# Designing a minibinder against NrdH-redoxin

A tryptophan projects from a helix near the N-terminus of NrdH-redoxin from Actinomycetes, in the middle of the site covered by a 74-residue, three-helix minibinder.

Target sequence: MTRVTSWLSPWQGGRSLRLEEVLAMPESEREVVIYWRPGCGYCLQLRTSLGALGEQAQWINIWQDDAAAAFVRSVNDGNETVPTVVMDGIPHTNPDPDTVRERLEAVA

Starting binder sequence: SEEEREKERLFKLINDLFDQISDELKKKGFPKEMIEMLENTQDEFVEDFENDASSVEEYQEAHDFLQKLLDSLQ

Here is the predicted structure of the unmutated complex.
Amino acid sequence: MTRVTSWLSPWQGGRSLRLEEVLAMPESEREVVIYWRPGCGYCLQLRTSLGALGEQAQWINIWQDDAAAAFVRSVNDGNETVPTVVMDGIPHTNPDPDTVRERLEAVA
Amino acid sequence: SEEEREKERLFKLINDLFDQISDELKKKGFPKEMIEMLENTQDEFVEDFENDASSVEEYQEAHDFLQKLLDSLQ
Repeated sequence: MTRVTSWLSPWQGGRSLRLEEVLAMPESEREVVIYWRPGCGYCLQLRTSLGALGEQAQWINIWQDDAAAAFVRSVNDGNETVPTVVMDGIPHTNPDPDTVRERLEAVA
Repeated sequence: SEEEREKERLFKLINDLFDQISDELKKKGFPKEMIEMLENTQDEFVEDFENDASSVEEYQEAHDFLQKLLDSLQ
């Protein structure tokens, strides 16, 4: 990682899985799935608000996953609107971070 | 040199983007921790530039990323 990329890294998000990898997980490990992209301010706000609790969610970077991007478009009237959070199979477009946090606390 | 002139152009543009992003974060009510993180990021960028630590291409990529970040807030 270069010094230039390291100074932007807090804004580039974190670790991510592909949709295929997440779908291969037991349902108990993917109760909260967060679709995001680098350079999305609301995505970072969500990740920051969740802190360590966000590690219990599965994060999917739609810019690296055509199937994930297609899913996000399918639930947002054709738009790649992120963050899109699927909680218990129900998509929520740009939900209040507190709603996501409460759901993740119920998983813990 | 042409490279140094381009780096100086990008330096100004990137700082302008940082200012605009900061204004948007404040206006939209983002947590102060995120605003402080942006300020720290900008400080690291300025130090990187003063040390001549990055290429024109790296600064162009940073500019493009910050533009996308600004766009996501508007």

That tryptophan is the target's W11. One turn away lies W7, and on the other side are the P38–C40 loop and a helix beginning at G41. All structures and outcomes here are computed predictions, and real binding may differ.

Every edit is to the binder. Each variant is made from and compared with the current lead, the best design so far, which at first is the starting binder.

## 1. E44Y + L69Q

E44Y + L69Q scores far below the current lead. Binder E44, in helix 2, lies against target W7, and L69, in helix 3, against target W11. The variant has no reliable pose, so the cause is an inference: polar glutamine may be a poor cover for a tryptophan ring.

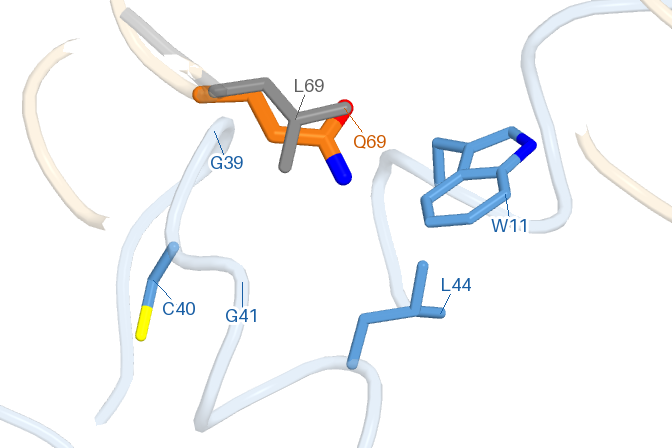
L69Q is shown with the old side chain in gray, the new one in orange, and target W11, G39, C40, G41 and L44 in blue. The close-ups each come from a single predicted structure, whose polar contacts are dashed; some don't hold up in repeat predictions, and the text doesn't count them.

## 2. P31F + L38Q

A large predicted loss follows from P31F + L38Q. The binder's loop residue P31 only grazes target Q45, while L38 in helix 2 rests on target W11. The new contacts are uncertain, but burying an amide in place of leucine could be costly.

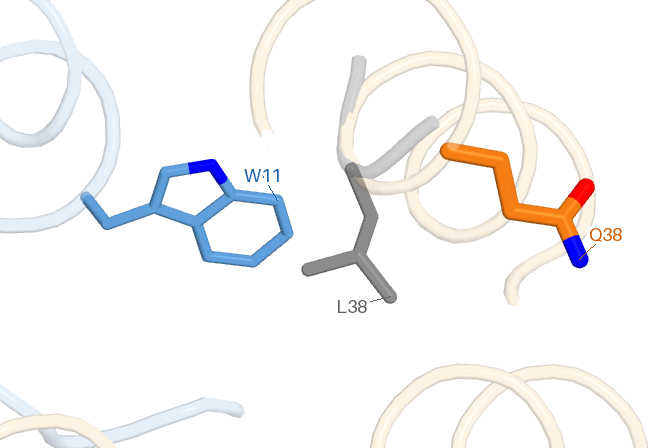
L38Q appears beside target W11, with the variant laid onto the earlier pose.

## 3. M34N + T41L

M34N + T41L is predicted to be very harmful. In helix 2, M34 meets target W11, L44 and Q45, while T41 touches both tryptophans and hydrogen-bonds to W11. No dependable placement emerges. Asparagine offers less nonpolar surface and leucine lacks a hydroxyl, so either could be responsible.

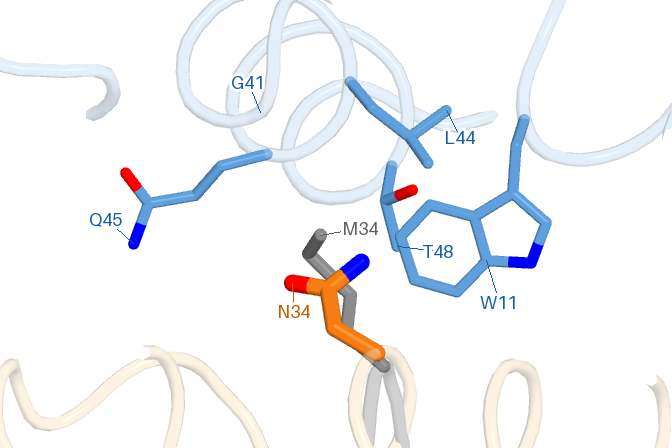
M34N is overlaid on the earlier pose near target W11, L44 and Q45.

## 4. D48Q + F65W

With D48Q + F65W, the design scores far below the current lead. Binder D48 in helix 2 contacts target W7, and F65 in helix 3 nestles among target L8, W11, Q12, P38 and G39. Tryptophan may be too bulky there, though the variant's pose is too uncertain to tell.

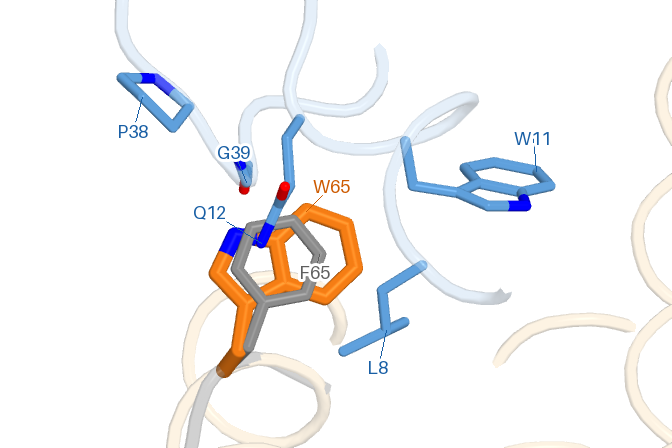
F65W is superimposed on the earlier pose among target L8, W11, Q12, P38 and G39.

## 5. M34S + F45W

M34S + F45W brings a large predicted loss. Serine probably cannot replace methionine's packing on target W11 and L44, and the other edit enlarges a helix 2 ring already against target W7. The model offers no trustworthy arrangement to separate these effects.

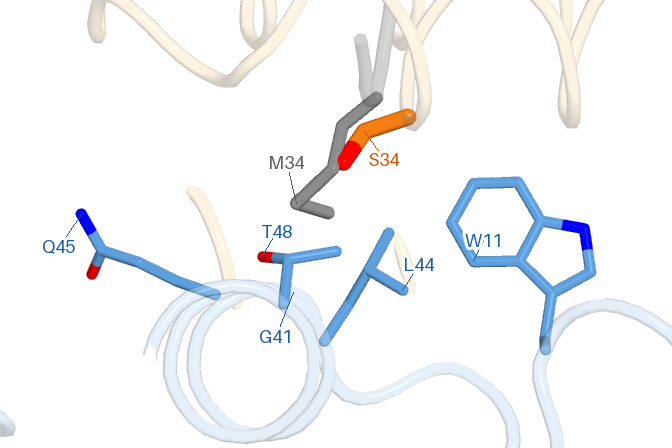
M34S is shown with target W11, L44 and Q45.

## 6. E58V + L69T

E58V + L69T scores below the current lead. Binder E58 in helix 3 has no stable target partner, whereas L69 covers target W11. The new pose is unclear, but a shorter, more polar threonine may leave that ring less well covered.

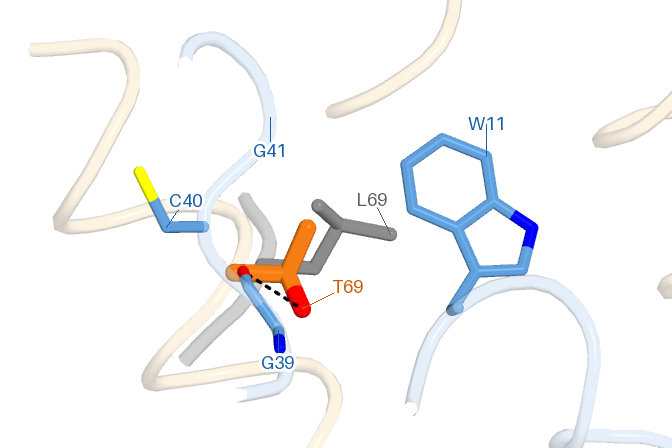
L69T is drawn beside target W11 and G39–G41.

## 7. L25G + F65M

The pair L25G + F65M is predicted to be strongly harmful, and leaves the binder's placement unresolved. L25 merely brushes target W11, but glycine could destabilize its helix, helix 1. Methionine removes the flat ring that sits between the target's tryptophan-bearing helix and P38.

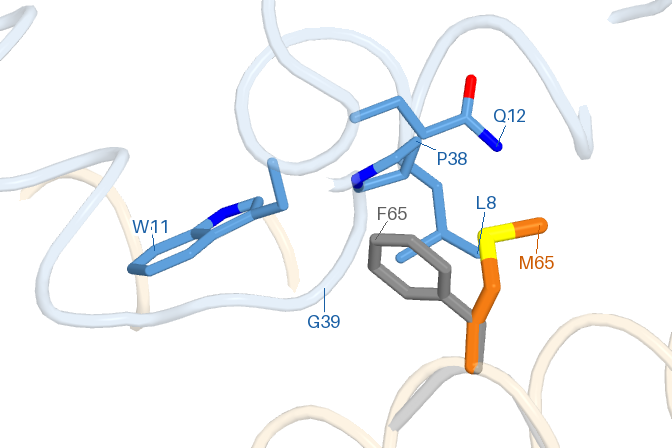
F65M is laid onto the earlier pose near target L8, W11 and P38.

## 8. L25I + F30W

L25I + F30W gives a predicted loss. Binder L25 is peripheral, while F30 reaches from a loop to target G41, Y42 and Q45. Without a reliable new pose, contacts do not explain why these fairly conservative edits cost anything.

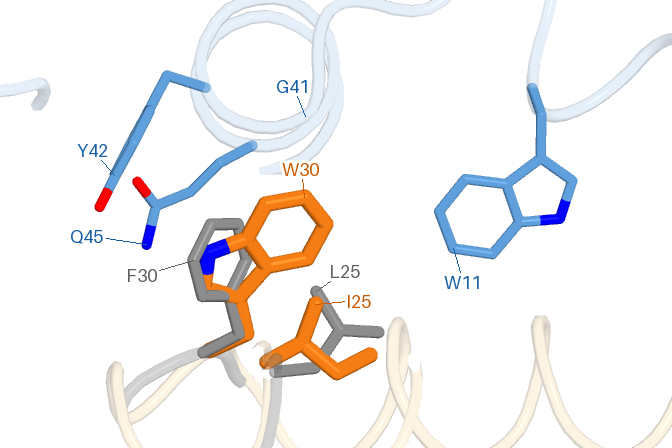
F30W and L25I are overlaid on the earlier pose with target W11, G41, Y42 and Q45.

## 9. F18R + L69Q

F18R + L69Q scores far below the current lead. F18 in helix 1 leans on target W7, and L69 on target W11. Both become polar, which plausibly spoils the hydrophobic surroundings of the rings, although the new contacts cannot be assigned.

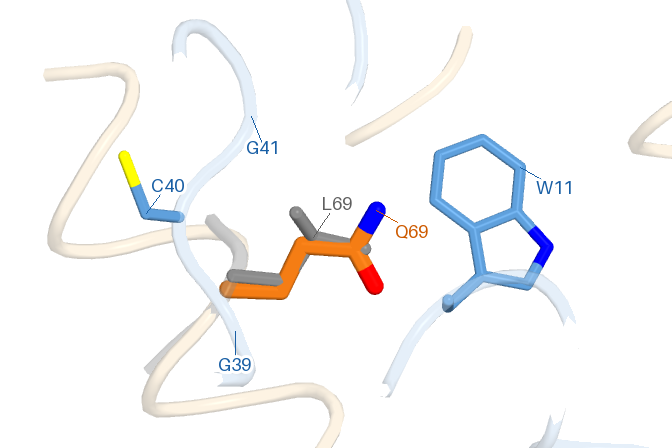
L69Q is superimposed on the earlier pose beside target W11 and G39–G41.

## 10. L38M + D48F

L38M + D48F is predicted to be harmful. It swaps the leucine on target W11 for a more flexible chain and the aspartate on target W7 for an aromatic ring. The resulting pose is doubtful, but extra hydrophobic surface alone seems insufficient.

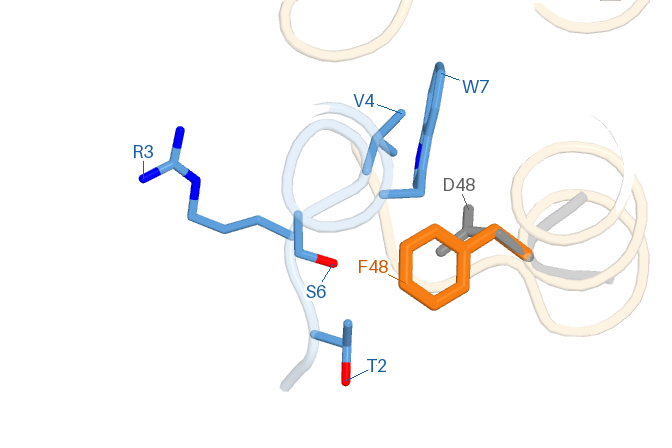
D48F appears with target T2, R3, V4, S6 and W7.

## 11. K28V + A62M

The predicted loss from K28V + A62M is large. K28 in helix 1 hardly reaches target Y42, while A62 in helix 3 sits directly against target W7. The variant finds no convincing placement, perhaps because methionine needs more room than alanine leaves.

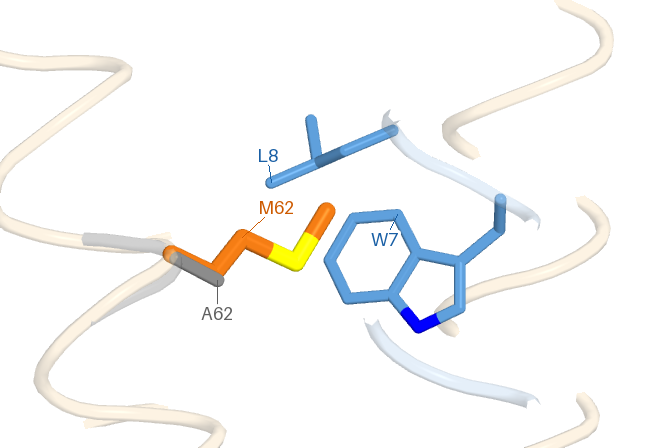
A62M is laid onto the earlier pose next to target W7 and L8.

## 12. F30S + M37T

F30S + M37T scores below the current lead. Serine gives up F30's contacts with target G41, Y42 and Q45. In helix 2, threonine keeps M37's contact with target W11 but loses P10 and L44.

The binder also shifts: its M34 trades target Q45 for G39, its F65 trades target G39 for W63, its E58 reaches target T5, and its E44 leaves target W7. These new contacts apparently do not make up for the lost packing.

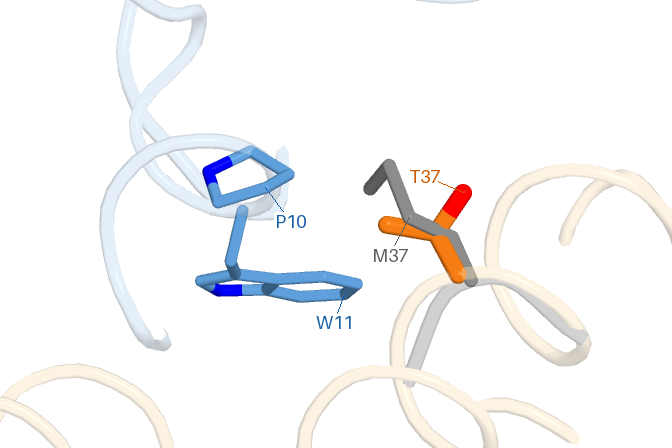
M37T is shown with target P10 and W11, the old binder laid onto the new pose.

## 13. T41F + F65W

T41F + F65W is predicted to be very harmful. Both positions border target W11, and phenylalanine cannot keep threonine's hydrogen bond to it. Crowding is plausible, though the pose is unresolved. F65W again accompanies a large loss, but is never tested alone.

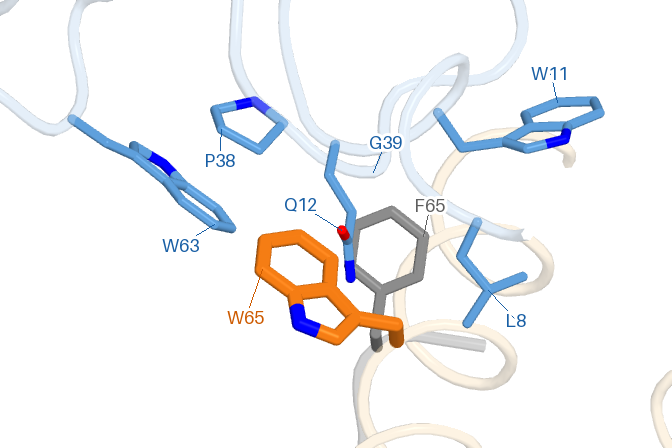
F65W is drawn among target L8, W11, Q12, P38, G39 and W63.

## 14. D43K + K68E

D43K + K68E is predicted to be harmless, scoring about level with the current lead. Binder position 43, in helix 2, has no lasting target contact before or after. In helix 3, E68 retains lysine's packing on target W63 and adds a salt bridge to target R37, while binder S72 gains a hydrogen bond to the target's G39 backbone.

The cost of shedding water may offset these polar contacts. The edits are not kept.

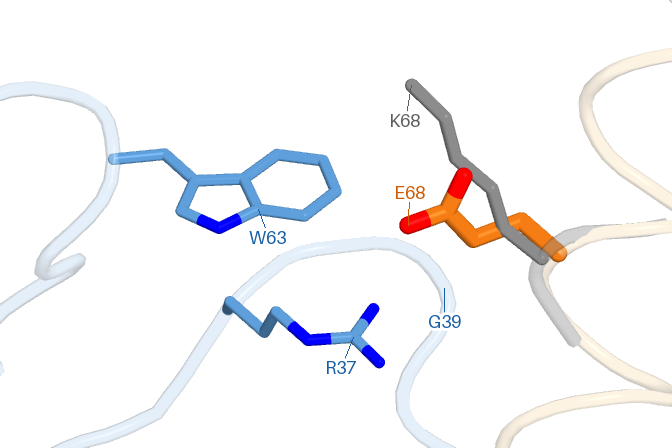
K68E appears with target R37, G39 and W63.

## 15. D48I + A62V

A large predicted loss comes with D48I + A62V. Both original residues touch target W7, and the new contacts are uncertain. As with A62M, a larger side chain may not fit at position 62, though losing the aspartate could matter too.

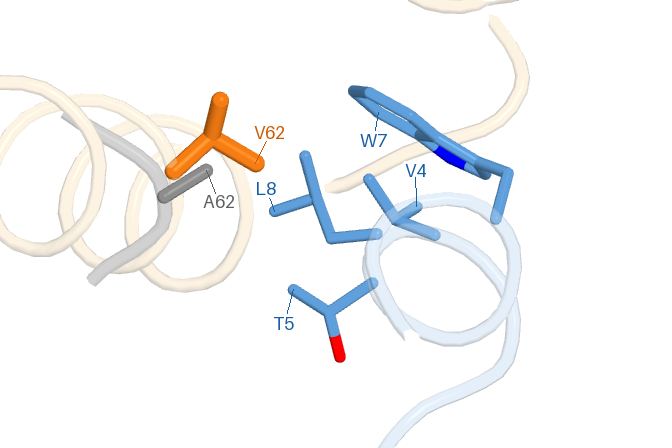
A62V is shown near target V4, T5, W7 and L8.

## 16. D48E + L66R

D48E + L66R scores far below the current lead, with no dependable pose. Glutamate lengthens the acidic side chain by target W7, and arginine replaces a helix 3 leucine resting on target L8. A charge in that nonpolar contact is a likely liability.

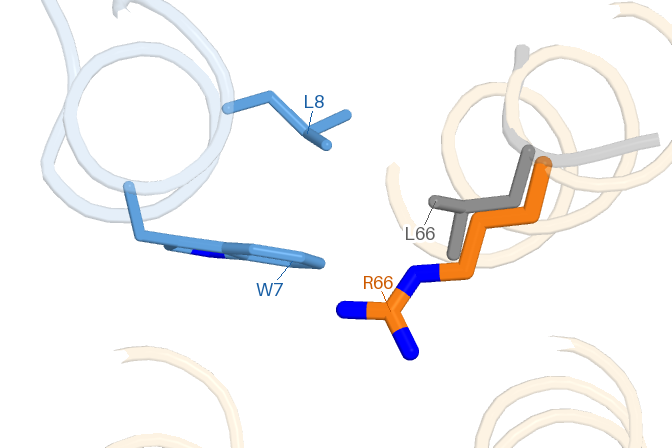
L66R is overlaid on the earlier pose beside target W7 and L8.

## 17. Y59F + L69F

Y59F + L69F scores far above the current lead. Where L69 touches only target W11, F69 also spreads over target G39, C40, G41 and L44. A flat ring probably suits this surface because the glycines leave the backbone accessible. Earlier in helix 3, position 59 loses its hydroxyl and moves from target W7 to V4.

Elsewhere, binder E44 gains target T2 and binder D48 gains target T2 and R3, while binder M34 loses target W11 and binder M37 loses target P10. Neither edit is isolated, so the credit is shared. Both are carried forward, and this variant becomes the current lead.

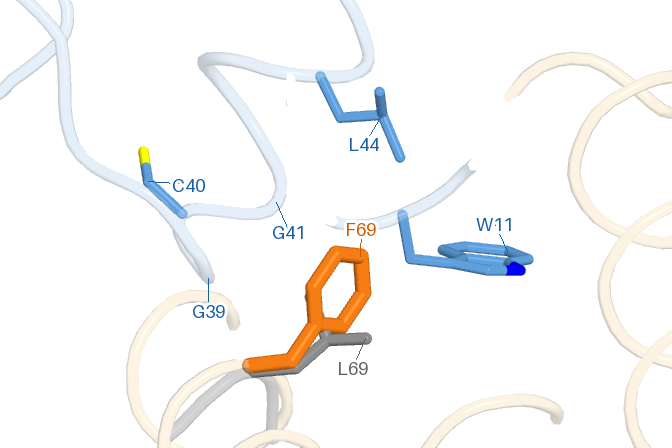
L69F is drawn with target W11, G39, C40, G41 and L44.

## 18. P31L + M34I

P31L + M34I is predicted to be helpful. Proline only skims target Q45, whereas L31 lies against target Q45, T48 and S49 and forms a backbone hydrogen bond to Q45. Replacing proline frees a backbone NH, which may permit that bond. Binder I34 keeps methionine's contacts with target L44, Q45 and T48 and restores the one with W11.

The losses involving M34N and M34S fit a preference for a hydrophobic residue here, though every comparison includes a second edit. P31L and M34I are both kept.

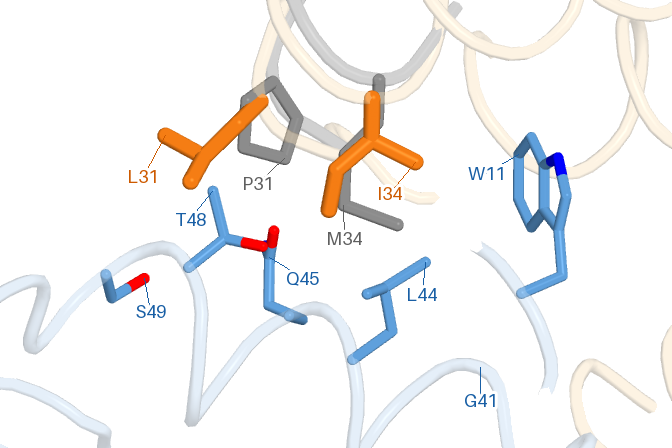
M34I and P31L are shown with target W11, L44, Q45, T48 and S49.

## The final design

The best design is variant 18, carrying P31L + M34I + Y59F + L69F. It scores far above the starting binder, and its interface is predicted with confidence.

Final binder sequence: SEEEREKERLFKLINDLFDQISDELKKKGFLKEIIEMLENTQDEFVEDFENDASSVEEFQEAHDFLQKFLDSLQ

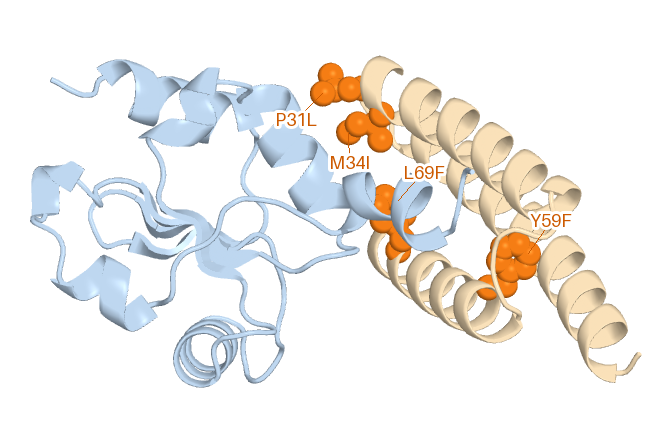
The final complex shows the target in pale blue and the binder in pale orange, with side chains that differ from the start as orange spheres.

## What this target wants from a binder

The predictions favor a close, mostly hydrophobic enclosure of both target tryptophans. Around W11, that means binder I34, M37 and L38, phenylalanines at 65 and 69, and a small hydrogen-bonding T41. Around W7, it means aromatic F18 and F45, a compact A62, and D48, which in the final model hydrogen-bonds to target W7 and the V4 backbone.

They also favor extending this packing outward, with binder F69 over target G39–G41, binder F30 and L31 along the target's G41–S49 helix, and binder F59 on target V4.

Because edits come in pairs, rules for single positions remain inferences. The predictions argue against polar residues at binder positions 18, 30, 34, 38, 66 and 69, extra bulk at 41, 45, 62 and 65, and replacing D48. They show no clear reward for an added salt bridge at the rim, and favor nonpolar side chains shaped to fit the tryptophans and the surface beside them.